User: The target is a bacterial esterase, with this sequence: MKQVIFIHGYTSSPNKKKYQIIAQELKKAGVSCSIPALPGGEYPHIKQWLEIINREVKNSKYPVVLVGHSLGTRAALLYLDKFGKKVDTVILIASFNNDCKLNRGRRDEYYPDFFDYAIDIEKVKKLANQFIVVHSKDDDSIDYSQGQRIAKELGAQLITYDHMGHFAGEEKAAENAKVFLKIVQSVL

The starting design is a 64-residue minibinder: QPPVDPGDNRQVVFAIRELRRALAEGDPEYAARAAARVKRYYPYATPANQADGDRALDEWRASQ

Co-folded model of the target and the binder:
Amino acid sequence: MKQVIFIHGYTSSPNKKKYQIIAQELKKAGVSCSIPALPGGEYPHIKQWLEIINREVKNSKYPVVLVGHSLGTRAALLYLDKFGKKVDTVILIASFNNDCKLNRGRRDEYYPDFFDYAIDIEKVKKLANQFIVVHSKDDDSIDYSQGQRIAKELGAQLITYDHMGHFAGEEKAAENAKVFLKIVQSVL
Amino acid sequence: QPPVDPGDNRQVVFAIRELRRALAEGDPEYAARAAARVKRYYPYATPANQADGDRALDEWRASQ
Repeated sequence: MKQVIFIHGYTSSPNKKKYQIIAQELKKAGVSCSIPALPGGEYPHIKQWLEIINREVKNSKYPVVLVGHSLGTRAALLYLDKFGKKVDTVILIASFNNDCKLNRGRRDEYYPDFFDYAIDIEKVKKLANQFIVVHSKDDDSIDYSQGQRIAKELGAQLITYDHMGHFAGEEKAAENAKVFLKIVQSVL
Repeated sequence: QPPVDPGDNRQVVFAIRELRRALAEGDPEYAARAAARVKRYYPYATPANQADGDRALDEWRASQ
């Protein structure tokens, strides 16, 4: 049995249809999961996100699967770097790479402290039994090359889609949830 | 009428801002990416932000 912890992205929440579908399907399958609401809305702060993620990890009775999406991928890696806790699996969907100068300039006024420093990749890659990176070639928010680079650095399996965009938007909630579920179920 | 999603609505506002900035800077690749984000989040935005999105997308098409 594993505990699956979802780390949502910028301006997202557990109330998104995607996460409601995911929670329902994992419950039907008897899989323990949490989707914590991460605070701050448009102006999130990494310290608050990491404290919540750490509480979820510490409260788990089971080996942990961290599933990050978008800004949540950065939070997942920063969590491992700061707290040094080993987890079973890290799944990174639509991931930033580790280039803080590049990524800090995207939305400097909104979440600059997520990119205050680069992650120690050599430390972090030892903190999970496996890393899986999932990215779509047509992602118009975080370029596919960012997923390729972080996957190479982590020694992760890279799973490529052609037409999933950023894996986001309520209109595509069911399609996005199916992908999240497929990847999660492959590591249970 | 689909209900408004606060997160998608916020993303439309940011994407419109980015699209107009890209047009002002003469960066067509960035403009096209921002336009795609306007379209992605549009269906669950408020009517006011949908209207602004329509105007921004018209500006983008005219720049083509």

How does it sit?

Advisor: All structures and outcomes here are computed, not measured. The binder's first helix lies against target Y10, T11, E42, R107, E109 and Y110. Its second meets target loop residues D140, D143, A168 and G169, while its loops reach target K16, K17, E170 and E171. Each candidate is compared with the baseline, the best design so far.

User: Up, down, or flat: binding after D5N?

Advisor: Down, in the prediction. Binder loop residue D5 forms a salt bridge with target K16, though it also lies near the like-charged E170. Neutral asparagine leaves no reliable pose, suggesting that the attraction outweighs the repulsion. D5 stays.

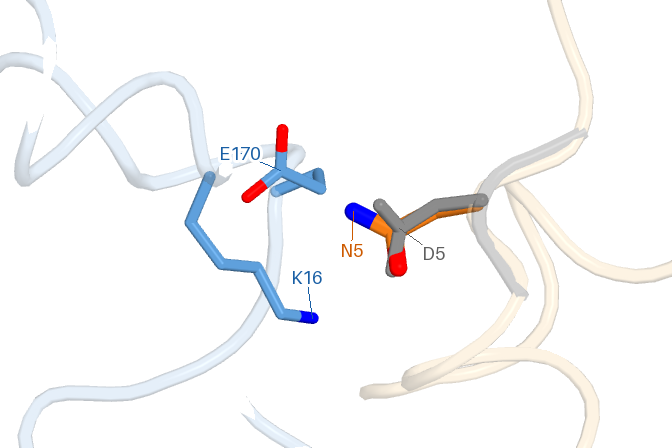
D5N overlaid on the baseline pose near target K16 and E170, with the old side chain gray, the new orange and target residues blue. These views use one predicted model apiece and draw its polar contacts as dashes; some don't hold up in repeat predictions, and the text doesn't count them.

User: Hypothetically, would R40N make binding worse or better?

Advisor: Better, as modelled. In the second helix, a salt bridge to target D140 gives way to hydrogen bonds with target K172 and the A168 backbone, which may suit a short amide. Elsewhere, binder Q11 gains a hydrogen bond to target R106, binder E25 and D27 pair with target R104, and binder F14 leaves target R107. R40N is kept.

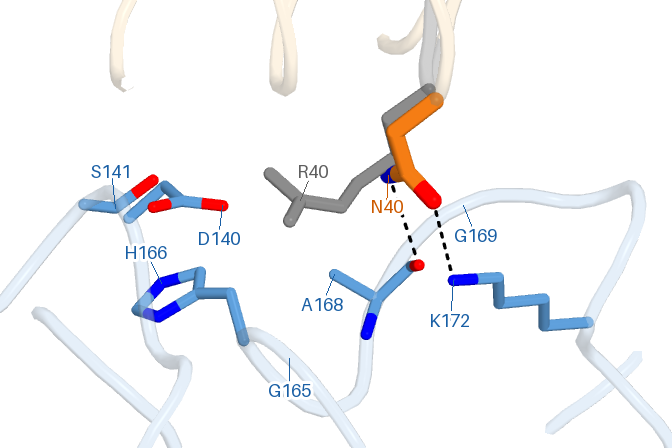
R40N with target D140, A168 and K172.

User: Does Y44G push affinity up or down, in your opinion?

Advisor: Predicted affinity goes far down. Binder loop residue Y44 hydrogen-bonds to target K17 and rests against E170 and E171. Glycine has no side chain for either job, and the binder's placement becomes uncertain. Y44 stays.

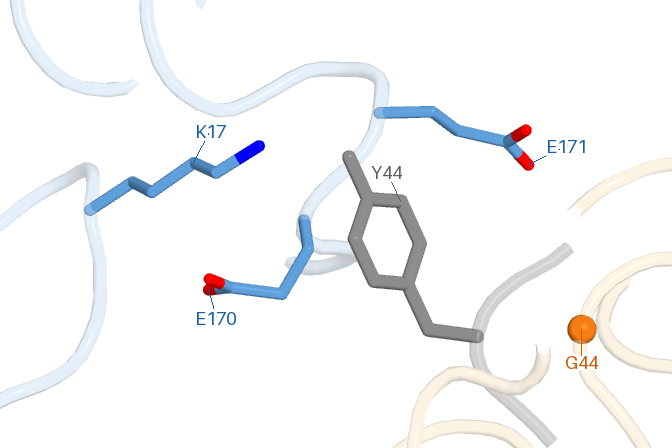
Y44G with target K17, E170 and E171.

User: Is Y44F likely to make the binder stickier?

Advisor: No, it is predicted to be much less sticky. Phenylalanine keeps the ring but lacks the hydroxyl, and no dependable pose emerges. The hydrogen bond to target K17 therefore probably matters. The baseline holds.

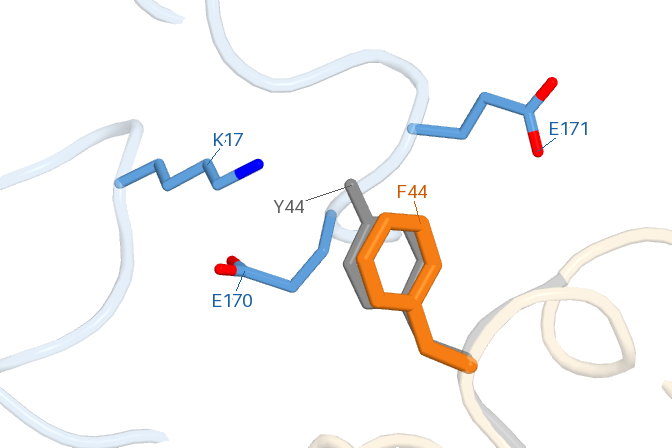
Y44F with target K17, E170 and E171.

User: Would you expect R33K to destabilise the complex?

Advisor: No, the modelled complex is stabilised. In the second helix, lysine touches target D140 and pairs with D143, just as arginine does. The binder's recently gained links to target R104 and R106 disappear, so the contacts don't explain the improvement. R33K joins the baseline.

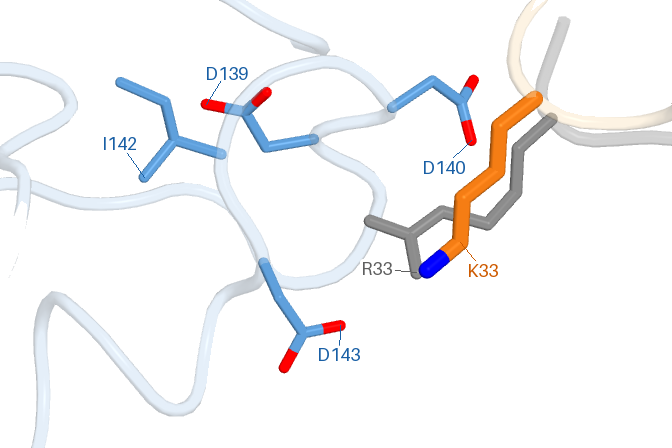
R33K with target D140 and D143.

User: Does R10K make this a weaker binder?

Advisor: Yes, far weaker by prediction. Binder R10, in the first helix, lies against target T11 and E42. Lysine preserves the charge yet yields no clear pose, so positive charge alone seems insufficient here. R10 stays.

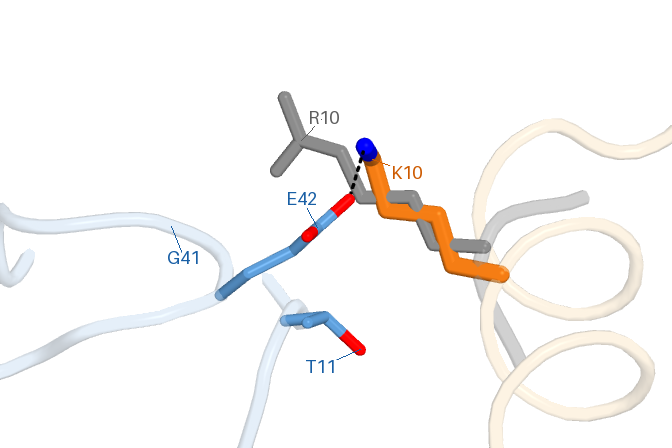
R10K with target T11, G41 and E42.

User: Is binding up, down, or flat after Q11F?

Advisor: Sharply down, as computed. From the first helix, binder Q11 hydrogen-bonds to target T11 and the Y10 backbone. Phenylalanine cannot make those bonds and may crowd the site, which could explain its uncertain pose. Q11 stays.

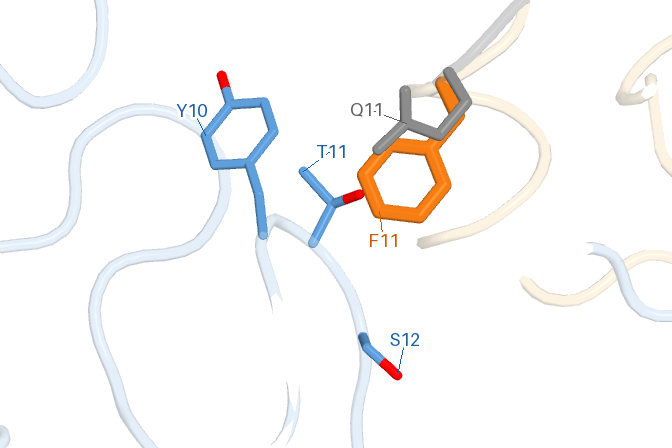
Q11F overlaid on the baseline pose, with target Y10, T11 and S12.

User: Would Y44G be worse or better now that the baseline carries K33?

Advisor: Again far worse, the prediction says. Without tyrosine's bond to target K17 and its packing against E170 and E171, the binder has no convincing placement. The edit is dropped.

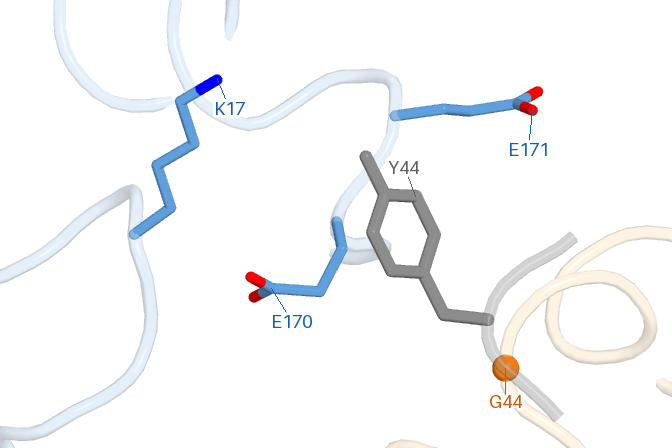
Y44G in the K33 binder, with target K17, E170 and E171.

User: What is your view of Y30Q with Y44M: affinity up or down?

Advisor: Down, as predicted. In the second helix, binder Y30 leans on target R106, whereas glutamine finds no lasting partner. Binder M44 still touches target E170 but loses K17 and E171. Binder E18 gains a salt bridge to target R107, while binder Q11 loses its bond to the target Y10 backbone. Either edit could be responsible, and neither is kept.

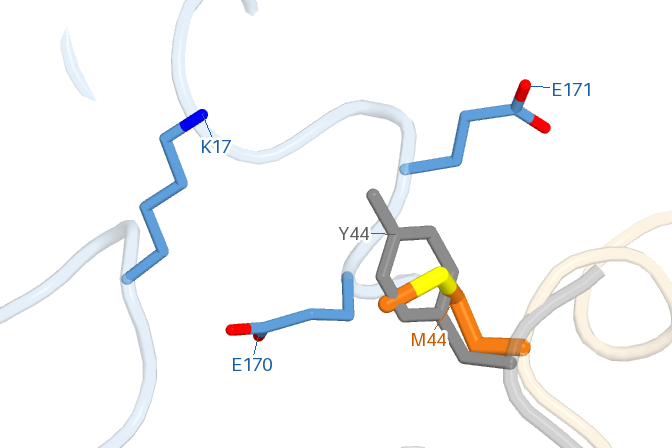
Y44M with target K17, E170 and E171.

User: Are D5P and R37V together likely to make it stickier?

Advisor: No, it is expected to be far less sticky. Proline cannot reproduce binder D5's salt bridge to target K16. Valine removes a second-helix arginine that touches target D140 and S141 and bonds to the D140 backbone, albeit near the positive R107. The pose is unreliable and the two effects cannot be separated. Both edits are dropped.

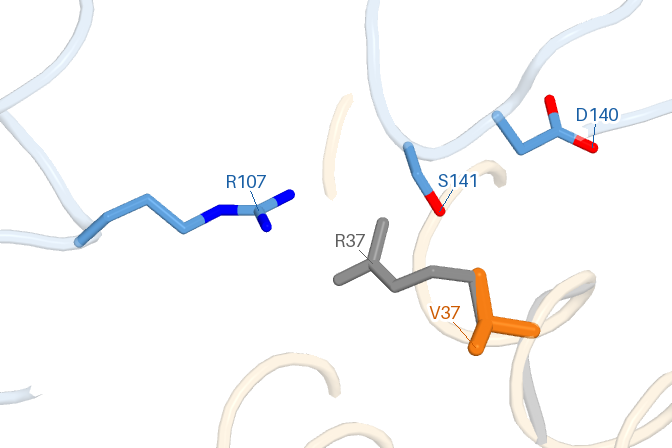
R37V overlaid on the baseline pose, with target R107, D140 and S141.

User: Would you expect D8Q to destabilise the complex?

Advisor: Yes, severely, according to the prediction. Binder D8, in the first helix, pairs with target K16, touches G169 and E170, and hydrogen-bonds to the E170 backbone. Longer, neutral glutamine gives no settled pose, so charge, reach or both probably matter. D8 stays.

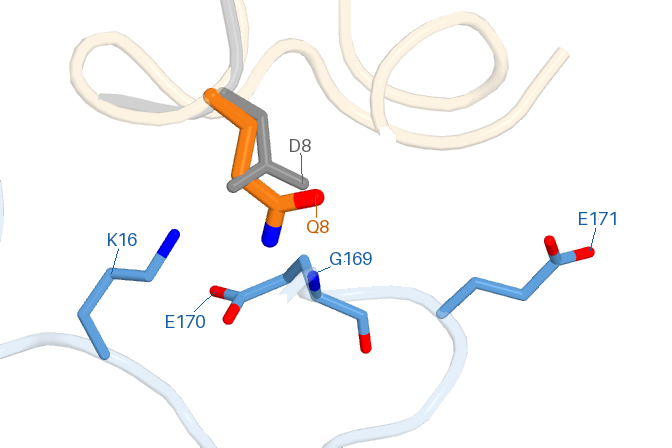
D8Q overlaid on the baseline pose, with target K16, G169 and E170.

User: Does D8N plus F14L weaken binding?

Advisor: Yes, computed binding is much weaker. Asparagine keeps binder D8's size but removes the charge facing target K16. Leucine replaces a first-helix ring nestled against target Y10, E42 and Y110. No trustworthy pose results, and neither edit can be blamed alone. The baseline holds.

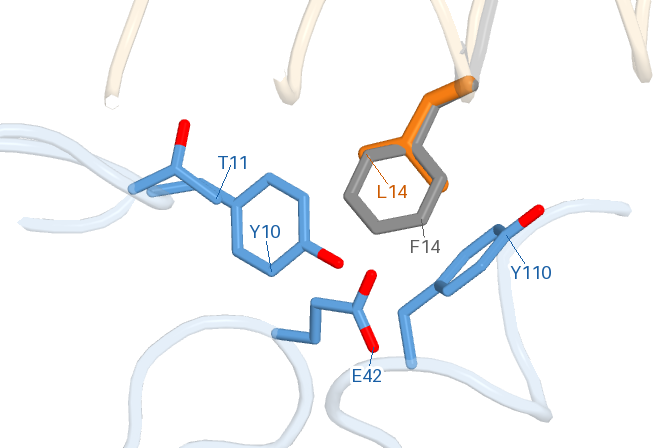
F14L overlaid on the baseline pose, with target Y10, E42 and Y110.

User: Up, down, or flat after F14I?

Advisor: Predicted binding goes up. Isoleucine keeps the packing against target Y10, E42 and Y110, so a ring appears unnecessary, and a compact branched side chain may fit better. Binder R17 gains a salt bridge to target E42, although binder E18 now sits near the negative target E109. F14I is carried forward.

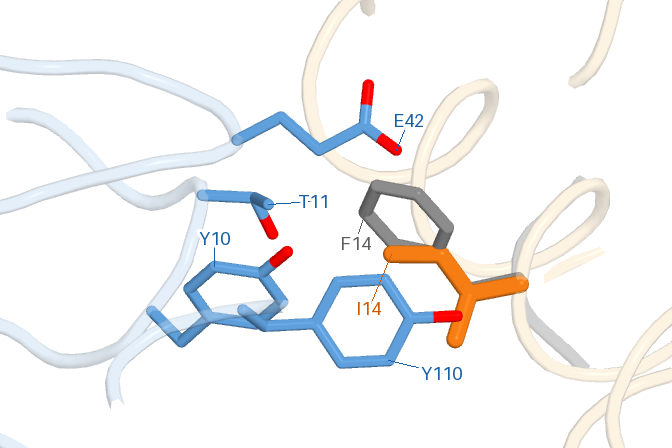
F14I with target Y10, E42 and Y110.

User: Hypothetically, would E18D with A36R bind worse or better?

Advisor: Better, as modelled. In the first helix, the shorter D18 makes no steady contact, perhaps easing repulsion from target E109. In the second, R36 adds a salt bridge to target D140, which alanine only touches.

Binder D5 gains packing against target K16, and binder R10 pairs with target E42 and touches Y110. Binder Q11, R17 and R21 lose links to target Y10, E42 and E109, respectively. Both edits are kept, though their separate contributions are unknown.

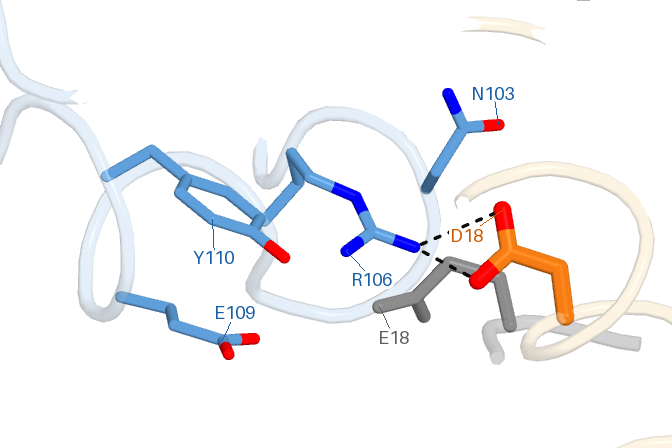
E18D with target R106, E109 and Y110.

User: Do you think D27Y pushes affinity up or down?

Advisor: Neither direction, it seems from the prediction. This binder loop position has no persistent target contact as either aspartate or tyrosine, which probably explains the indifference. D27 stays.

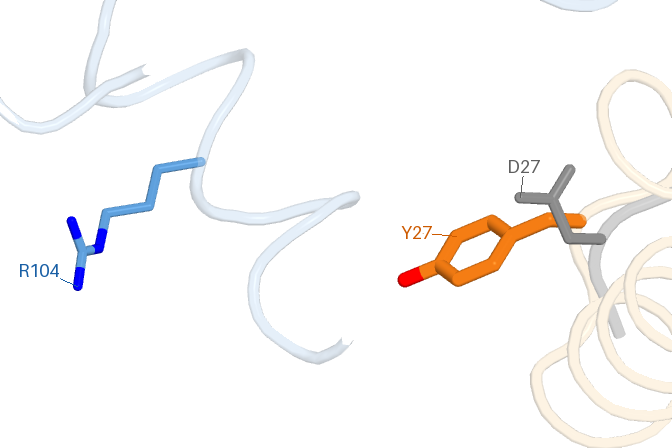
D27Y with target R104.

User: Is D5E with R10L likely to make it stickier?

Advisor: No, predicted binding is about unchanged. Binder E5 preserves the salt bridge to target K16. Binder L10 still rests on target T11 and E42 but loses arginine's salt bridge to E42 and its contacts with Y110. Packing may be enough there, unless one edit offsets the other. Neither is adopted.

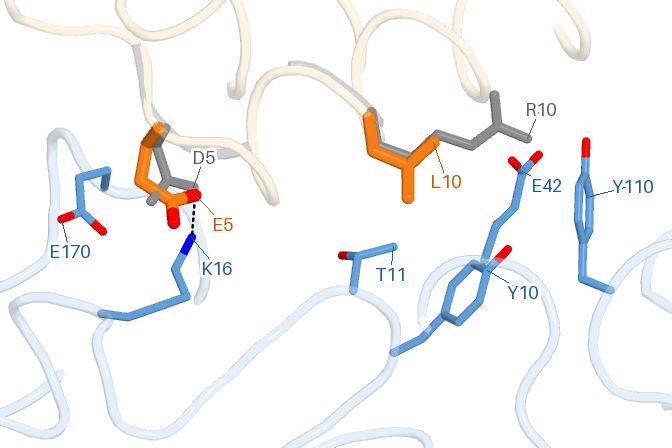
D5E and R10L with target T11, K16, E42, Y110 and E170.

User: Which design is best overall?

Advisor: The one carrying F14I, E18D, R33K, A36R and R40N. It has a confidently modelled interface and is predicted to bind far better than the start.

Its sequence is: QPPVDPGDNRQVVIAIRDLRRALAEGDPEYAAKAARRVKNYYPYATPANQADGDRALDEWRASQ

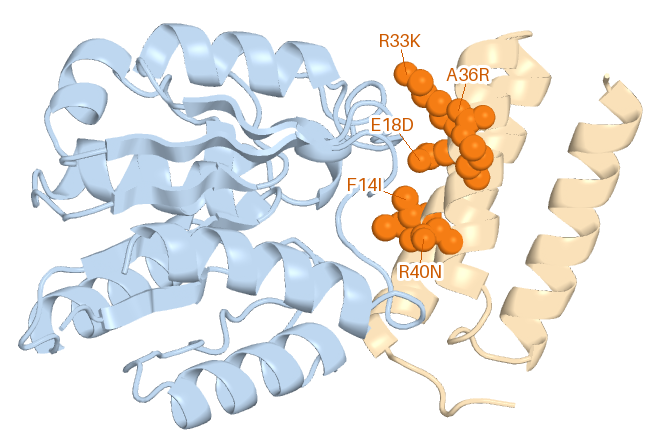
The final complex, with the target pale blue, the binder pale orange and side chains that differ from the start as orange spheres.

User: What does this target want from a binder?

Advisor: The predictions favor acids at binder positions 5 and 8 facing target K16, glutamine at 11 bonding to target T11, and tyrosine at 44 reaching target K17, E170 and E171. They prefer isoleucine to phenylalanine at 14, lysine to arginine at 33, and a short amide at 40 beside the target A168 backbone. Aspartate at 18 and arginine at 36, the latter bridging to target D140, are favored as a pair. Binder position 10 suits arginine, with leucine tolerated alongside D5E.

They argue against neutralising the acids facing target K16, placing lysine at binder position 10 or phenylalanine at 11, and giving up the tyrosine at 44, even just its hydroxyl.